Target, a DUF86 domain-containing protein: MDQVILAEKLESLRRCVQRIEDKTPKDIGSLVRDIDLQDILVVNLTRAVQISIDIGSHIISSANQPMPQTMGDVFTKLQELGAISLDTSERLKKAVGFRNIAVHNYEVINWEIVYAICRNSLRDFRQFAQEICRYAVL

Starting nanobody, numbered sequentially along its chain: QVQLVESGGGLVQAGGSLRLSCAASGFTVRTASVAWFRRAPGKEREFVAAIRWKEGSTFYTDSVKGRFTISRDHAKNTVSLQMNSLRPEDTAVYYCATYDVDDWIFYWGQGTRVTVSA

Co-folded model of the target and the binder:
């Protein structure tokens, strides 16, 4: 397990989440009216999910475990290794579902859901980072 | 704000020993672990050793196992790295680091230089 790689990825995750926090407007109307805000929030949410998957994949590979076939299974495997809690695993799997919509079906994005994630669910990434740091001895 | 200050670096002959210290200071420090990293001339930073702050579990990169010992002192708020049987390839700037849970930030010391001569 390369602790330098993990530390760099965790800092990147923090920057994505901080950008979302800084740019999330106080009301959803502002988000719906502003294509630039829409792009900023979706890019950073998508990147936060991808970085979380990359962290998980690095840990799984370092533990000499076979790579999971799906992104969601990365979090299941992390939980089985004791790297993250069941609650964190379940919450991050939901974030994979959003990332897949954003990557493959951008025009059907429901901005009420994006807004709710940005307002209420960013703590899931923070909790993931805390659990990874504890596991990796960072 | 967490501040980390390393000390104990210097010049030593191969086969010799040094003890590095990392002092933490600031208003609040909440950490799971404190780690030592090093950067040799012309190389990328690499992990050396870590200790879990509360329970004292230790972890080492393979090249230092059996030669280096990491320890912590809760009363002094310090982490130490005892480096024995030093080799020229241990020559590097040594950094301590910790992750602050509340700020989501890795804090790094400025480093202490260790030079091991043949």

All structures and binding outcomes here are a computational model's predictions, not measurements.

## Variant 1: Tyr99Asn

The Tyr99Asn variant is predicted to bind the target far less avidly than the starting design, which remains the running best. Tyr99, in the binder's CDR3, rests against target Cys133. With asparagine, the model finds no reliable placement for the binder, perhaps because a short polar side chain cannot replace the ring against this nonpolar spot.

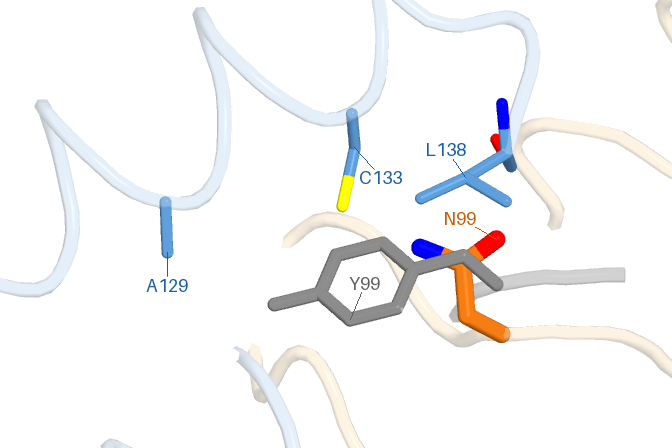
Tyr99Asn, with the old side chain in gray, the new one in orange, and target Ala129, Cys133 and Leu138 in blue. These views use one predicted model apiece and draw its polar contacts as dashes; the text goes by what most predictions agree on, which may be fewer bonds.

## Variant 2: Ser33Asn

The Ser33Asn variant binds far worse, by prediction, and is dropped. Ser33 in CDR1 lies against Val137 and Leu138, at the target's C-terminal tail. Asparagine leaves the binding geometry uncertain, which suggests little room for a larger side chain.

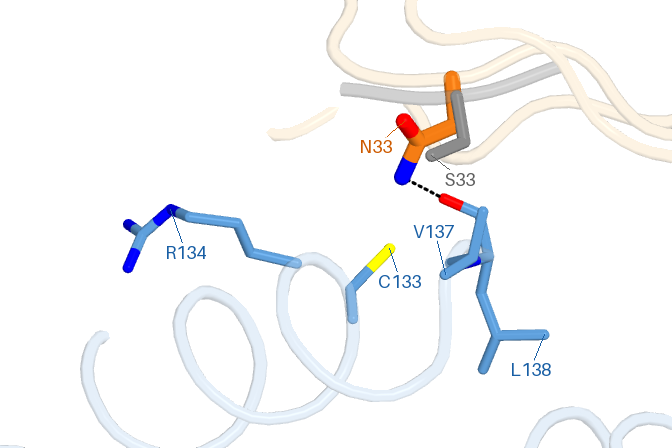
Ser33Asn beside target Cys133, Arg134, Val137 and Leu138.

## Variant 3: Arg52Asp

If Arg52Asp is made, the binder is expected to bind far worse, so arginine stays. This CDR2 residue hydrogen-bonds to the backbone of target Arg134 and touches Val137. Aspartate yields no dependable complex, plausibly because it is much shorter and cannot donate that bond.

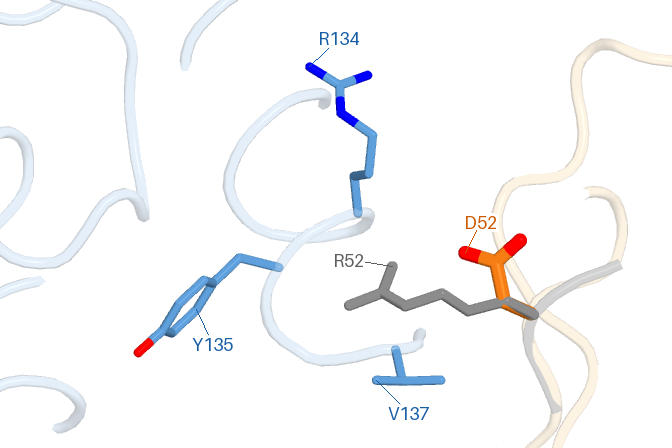
Arg52Asp laid onto the earlier design's pose, with target Arg134, Tyr135 and Val137.

## Variant 4: Ile105Arg

Think of Ile105Arg as a predicted upgrade to binding; it becomes the running best. Both side chains at this CDR3 position lean on target Arg14, and the new one brings like charges close together. Binder Phe106 also gains contact with target Cys133. A small shift of the loop may outweigh the repulsion, but the contacts do not clearly explain the gain.

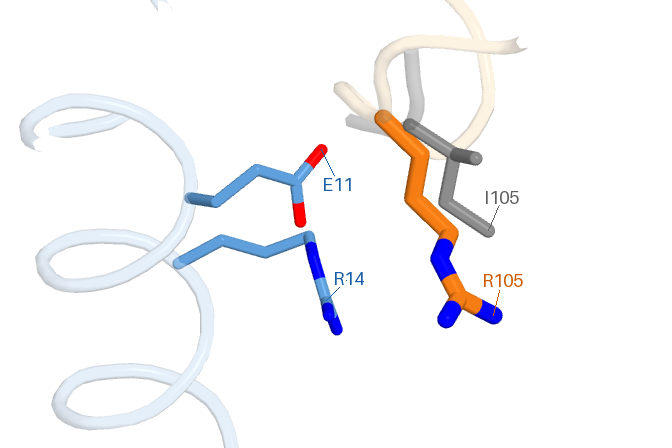
Ile105Arg near target Glu11 and Arg14.

## Variant 5: Arg52Trp

As the model sees it, Arg52Trp is a large loss for binding, and it is not kept. In the running best, binder Arg52 lies along target Arg134 and bonds to its backbone despite their shared charge. With tryptophan, the complex cannot be placed reliably. Its rigid ring probably cannot follow the path of the flexible arginine.

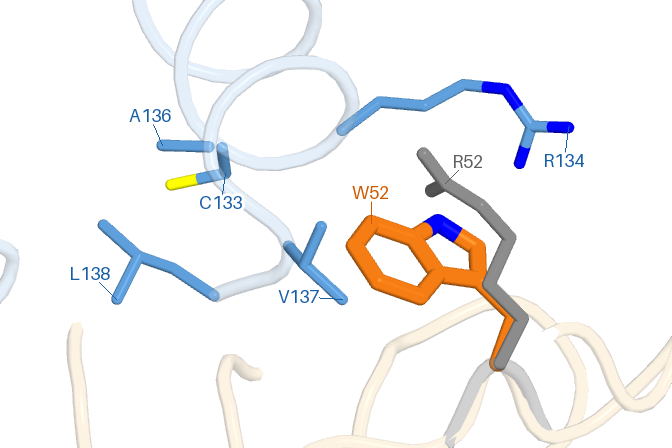
Arg52Trp overlaid on the earlier design's pose, with target Cys133, Arg134 and Ala136 to Leu138.

## Variant 6: Tyr99Arg

The Tyr99Arg variant is expected to bind less avidly than the running best, so tyrosine stays. Arginine keeps the contact with target Cys133 and reaches Leu138, bonding to its backbone. However, target Arg134 loses its packing with binder Arg52 and its salt bridge with binder Glu55. Those losses, or the missing ring, may outweigh the new bond.

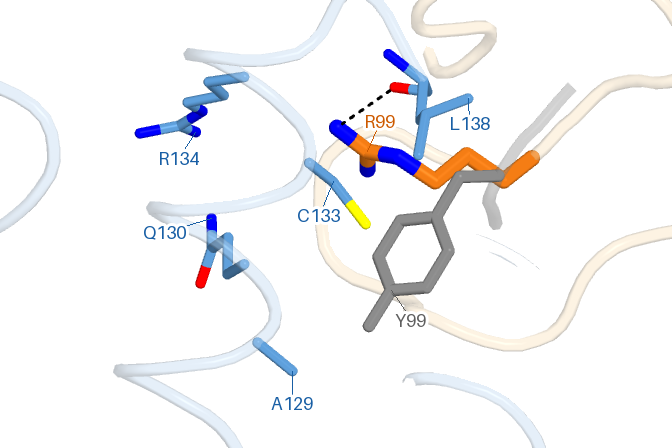
Tyr99Arg among target Ala129, Gln130, Cys133, Arg134 and Leu138.

## Variant 7: Arg52His

The Arg52His variant binds far worse in the model and is set aside. Histidine only grazes target Arg134 and Val137, and the backbone hydrogen bond is gone, presumably for lack of reach. Binder Ser33 picks up packing and hydrogen bonds with target Leu138, but these evidently do not compensate.

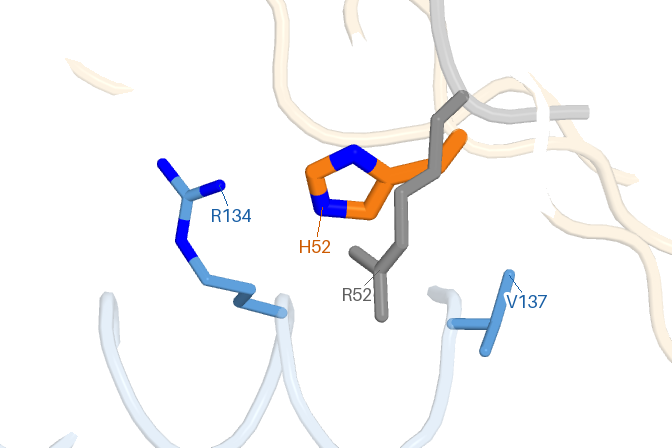
Arg52His with target Arg134 and Val137.

## Variant 8: Val101Ile

If Val101Ile is made, the binder is predicted to bind about equally well, and valine is retained. In CDR3, Val101 only brushes target Arg126 and Gln130, whereas isoleucine settles against Gln130. Extra nonpolar contact with this polar residue seems to be worth little.

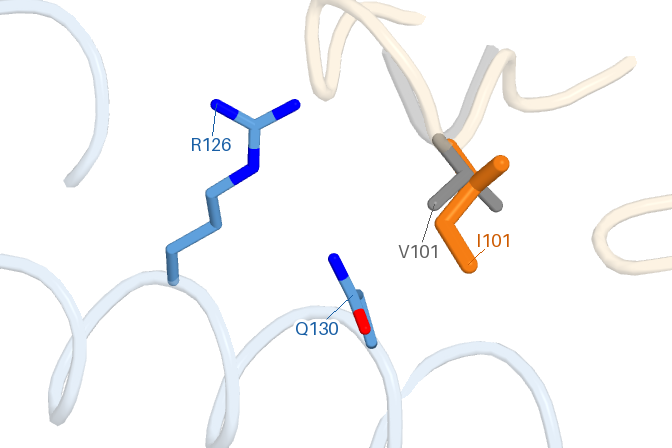
Val101Ile next to target Arg126 and Gln130.

## Variant 9: Arg52Leu

Read Arg52Leu as a steep downgrade to computed binding; the running best stands. Leucine has no side-chain donor to replace arginine's bond to the backbone of target Arg134, and no convincing complex emerges. With acidic, aromatic and aliphatic replacements all faring badly, the position appears to need both length and a hydrogen-bond donor.

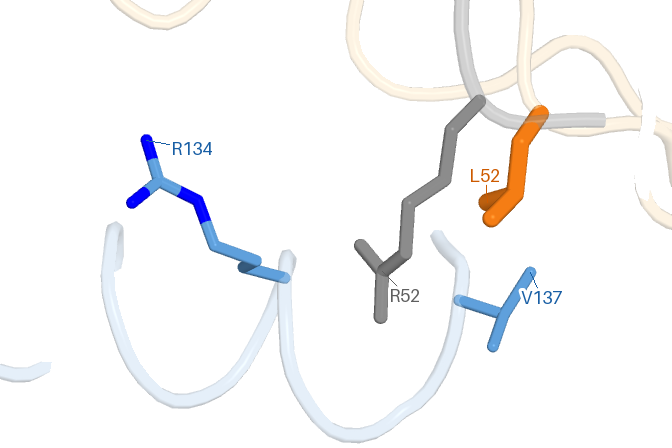
Arg52Leu beside target Arg134 and Val137.

## Variant 10: Phe106Met

Going by the prediction, Phe106Met is a loss for binding and is discarded. Phe106 in CDR3 spans target Ala7, Leu10, Glu11, Cys133 and Leu138, while its backbone hydrogen-bonds to Glu11. Methionine retains only the Ala7 contact. A broad ring seems to fill this largely hydrophobic patch better than a slender chain.

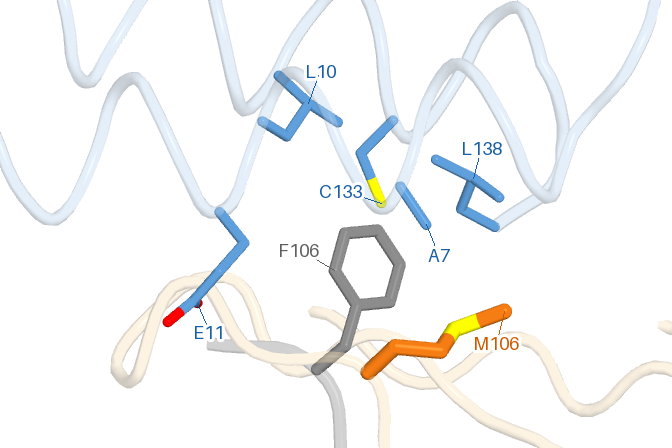
Phe106Met among target Ala7, Leu10, Glu11, Cys133 and Leu138.

## Variant 11: Ala32Asn

The Ala32Asn variant is predicted to bind more avidly than the running best and replaces it, carrying Arg105 along. Ala32 in CDR1 has no consistent target contact. Asparagine hydrogen-bonds to the backbone of target Cys133 and Leu138 and touches Arg134.

Binder Ser33 now bonds to the backbone of target Val137 and Leu138, and binder Tyr99 reaches target Gln130. This network probably outweighs what target Arg134 gives up: packing with binder Arg52 and the salt bridge with binder Glu55.

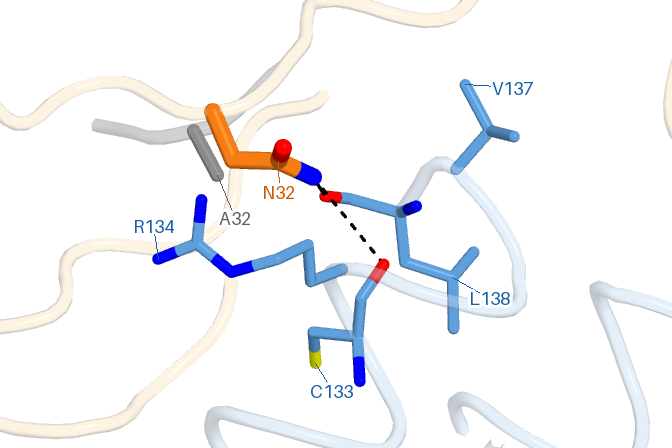
Ala32Asn with target Cys133, Arg134, Val137 and Leu138.

## Variant 12: Ser33Arg

The Ser33Arg variant binds far worse, as computed, so serine stays. Arginine keeps the bonds to the backbone of target Val137 and Leu138 and adds others at Cys133, Arg134 and Ala136. Yet binder Asn32 and Arg52 lose their own bonds to that stretch. The larger residue seems to displace its neighbours, in keeping with the tight space suggested by Ser33Asn.

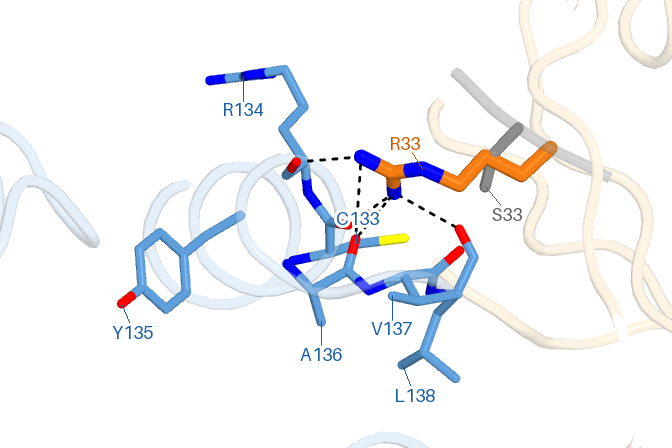
Ser33Arg alongside the target stretch from Cys133 to Leu138.

## Variant 13: Phe59Leu

If Phe59Leu is made, the binder is expected to bind better, and the change joins the running best. Both residues at this CDR2 position touch target Val137, but with leucine, binder Ser33 also sits against target Leu138. The smaller hydrophobic side chain may let the target's tail settle more snugly.

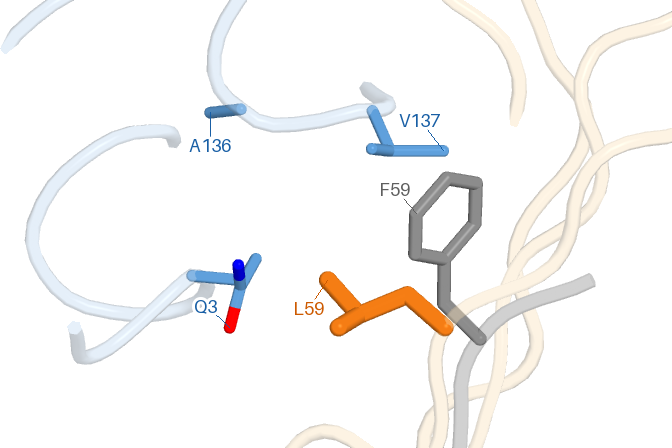
Phe59Leu near target Gln3, Ala136 and Val137.

## Variant 14: Asn32Leu

Think of Asn32Leu as a neutral change for predicted binding; asparagine stays. Leucine trades the bonds to the backbone of target Cys133 and Leu138, and the Arg134 contact, for packing against Cys133. Nonpolar contact can apparently stand in for hydrogen bonding here, so the advantage over alanine may lie in reaching the target at all.

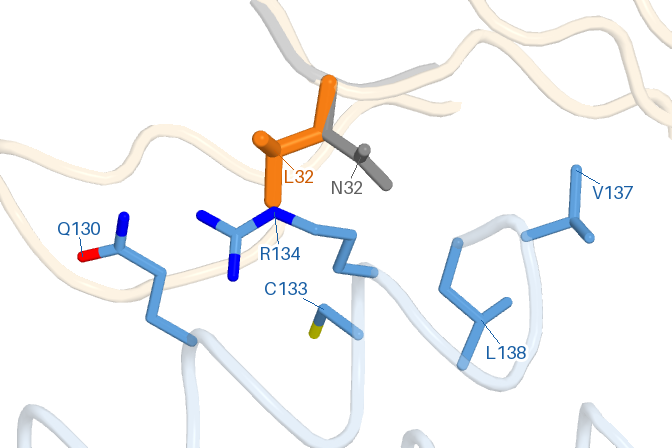
Asn32Leu among target Gln130, Cys133, Arg134, Val137 and Leu138.

## Variant 15: Asp102Val

In the model's view, Asp102Val is a non-event for binding, and it is not carried forward. Asp102 in CDR3 hardly meets target Arg126, while valine bonds to that residue through its own backbone. Neither the lost charge nor the added bond appears to matter much.

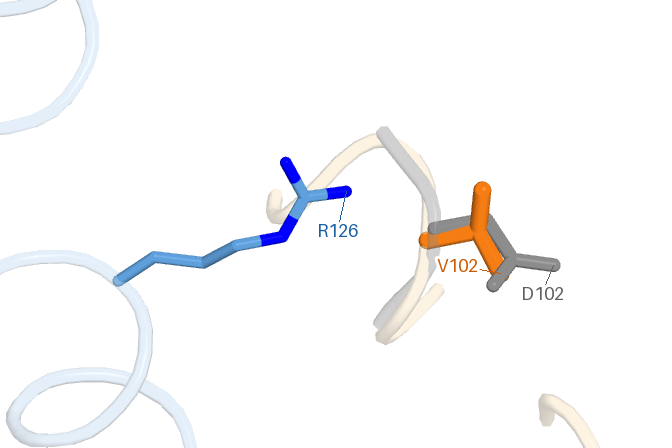
Asp102Val next to target Arg126.

## Variant 16: Phe106Lys

The Phe106Lys variant is predicted to bind far less avidly than the running best and is dropped. Without the ring covering target Ala7, Leu10, Glu11 and Leu138, the binder has no well-defined position. Burying a charge in this patch probably costs more than uncharged methionine does, even with target Glu11 nearby.

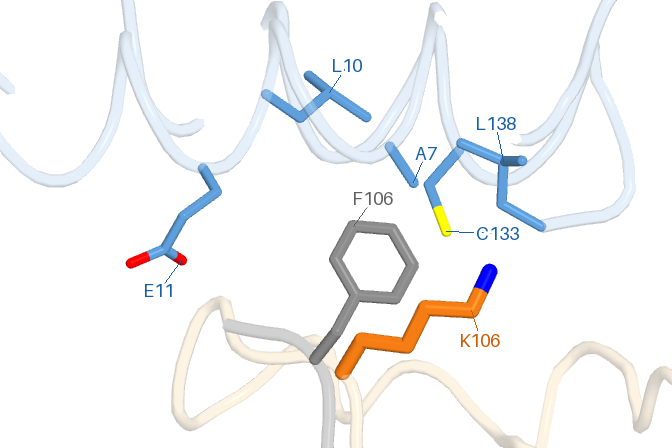
Phe106Lys with target Ala7, Leu10, Glu11, Cys133 and Leu138.

## Variant 17: Ala50Val

The Ala50Val variant binds far worse, by prediction, so alanine stays. Either residue at this CDR2 position touches target Val137. With valine, binder Leu59 loses that same partner and binder Ser33 no longer packs against target Leu138, although the backbone of binder Val101 gains a bond to target Gln130. The added bulk may push the target's tail out of place.

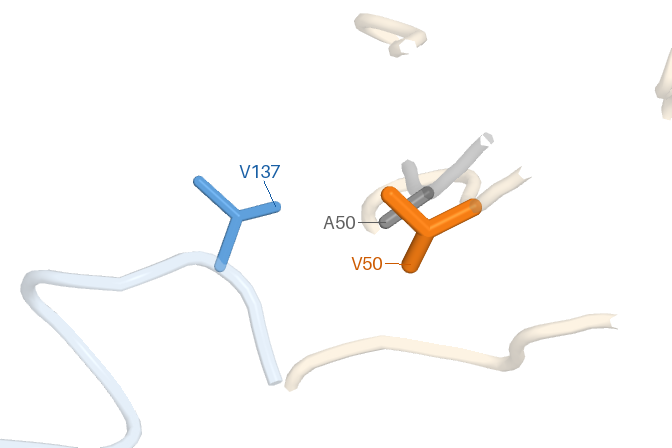
Ala50Val beside target Val137.

## Final design

The overall best combines Ala32Asn, Phe59Leu and Ile105Arg. It is predicted to bind far better than the start, and its interface is modelled with confidence.

Final sequence: QVQLVESGGGLVQAGGSLRLSCAASGFTVRTNSVAWFRRAPGKEREFVAAIRWKEGSTLYTDSVKGRFTISRDHAKNTVSLQMNSLRPEDTAVYYCATYDVDDWRFYWGQGTRVTVSA

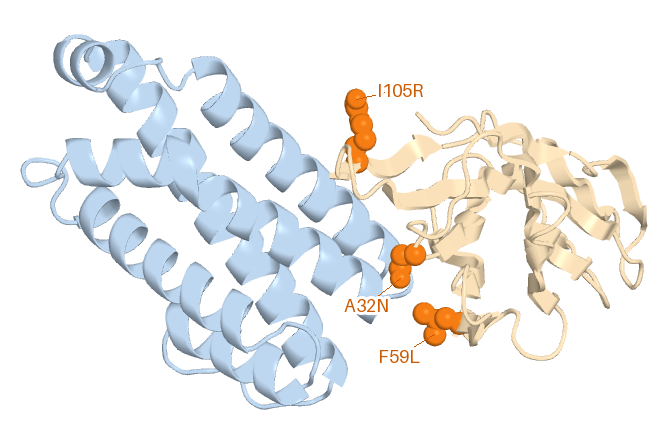
The final complex, with the target in pale blue, the binder in pale orange, and side chains that differ from the start as orange spheres.

## What this target wants

The predictions favor a binder that holds the target's C-terminal end through its backbone. Binder Arg52 supplies a long donor to target Arg134, and binder Ser33 a small one to target Val137 and Leu138. Binder position 32 benefits from reaching target Cys133, with either asparagine or leucine. Around target Val137, the binder does best with modest nonpolar side chains: alanine at 50 and leucine at 59.

Against the target's helices, the predictions favor aromatic rings in CDR3: Tyr99 on target Cys133, and Phe106 on the patch around target Ala7 and Leu10. Binder position 105 does better with arginine than isoleucine, despite target Arg14. Binder Trp104 also spreads across the helices, and framework Phe37 and Phe47 meet the target's N-terminal end, though no variant tests these residues. Binder positions 101 and 102 tolerate the changes tried.

The predictions argue against replacing binder Arg52, enlarging positions 33 or 50, or giving up the rings at 99 and 106. They also disfavor new hydrogen bonds that come at the expense of a neighbour's hold on the target.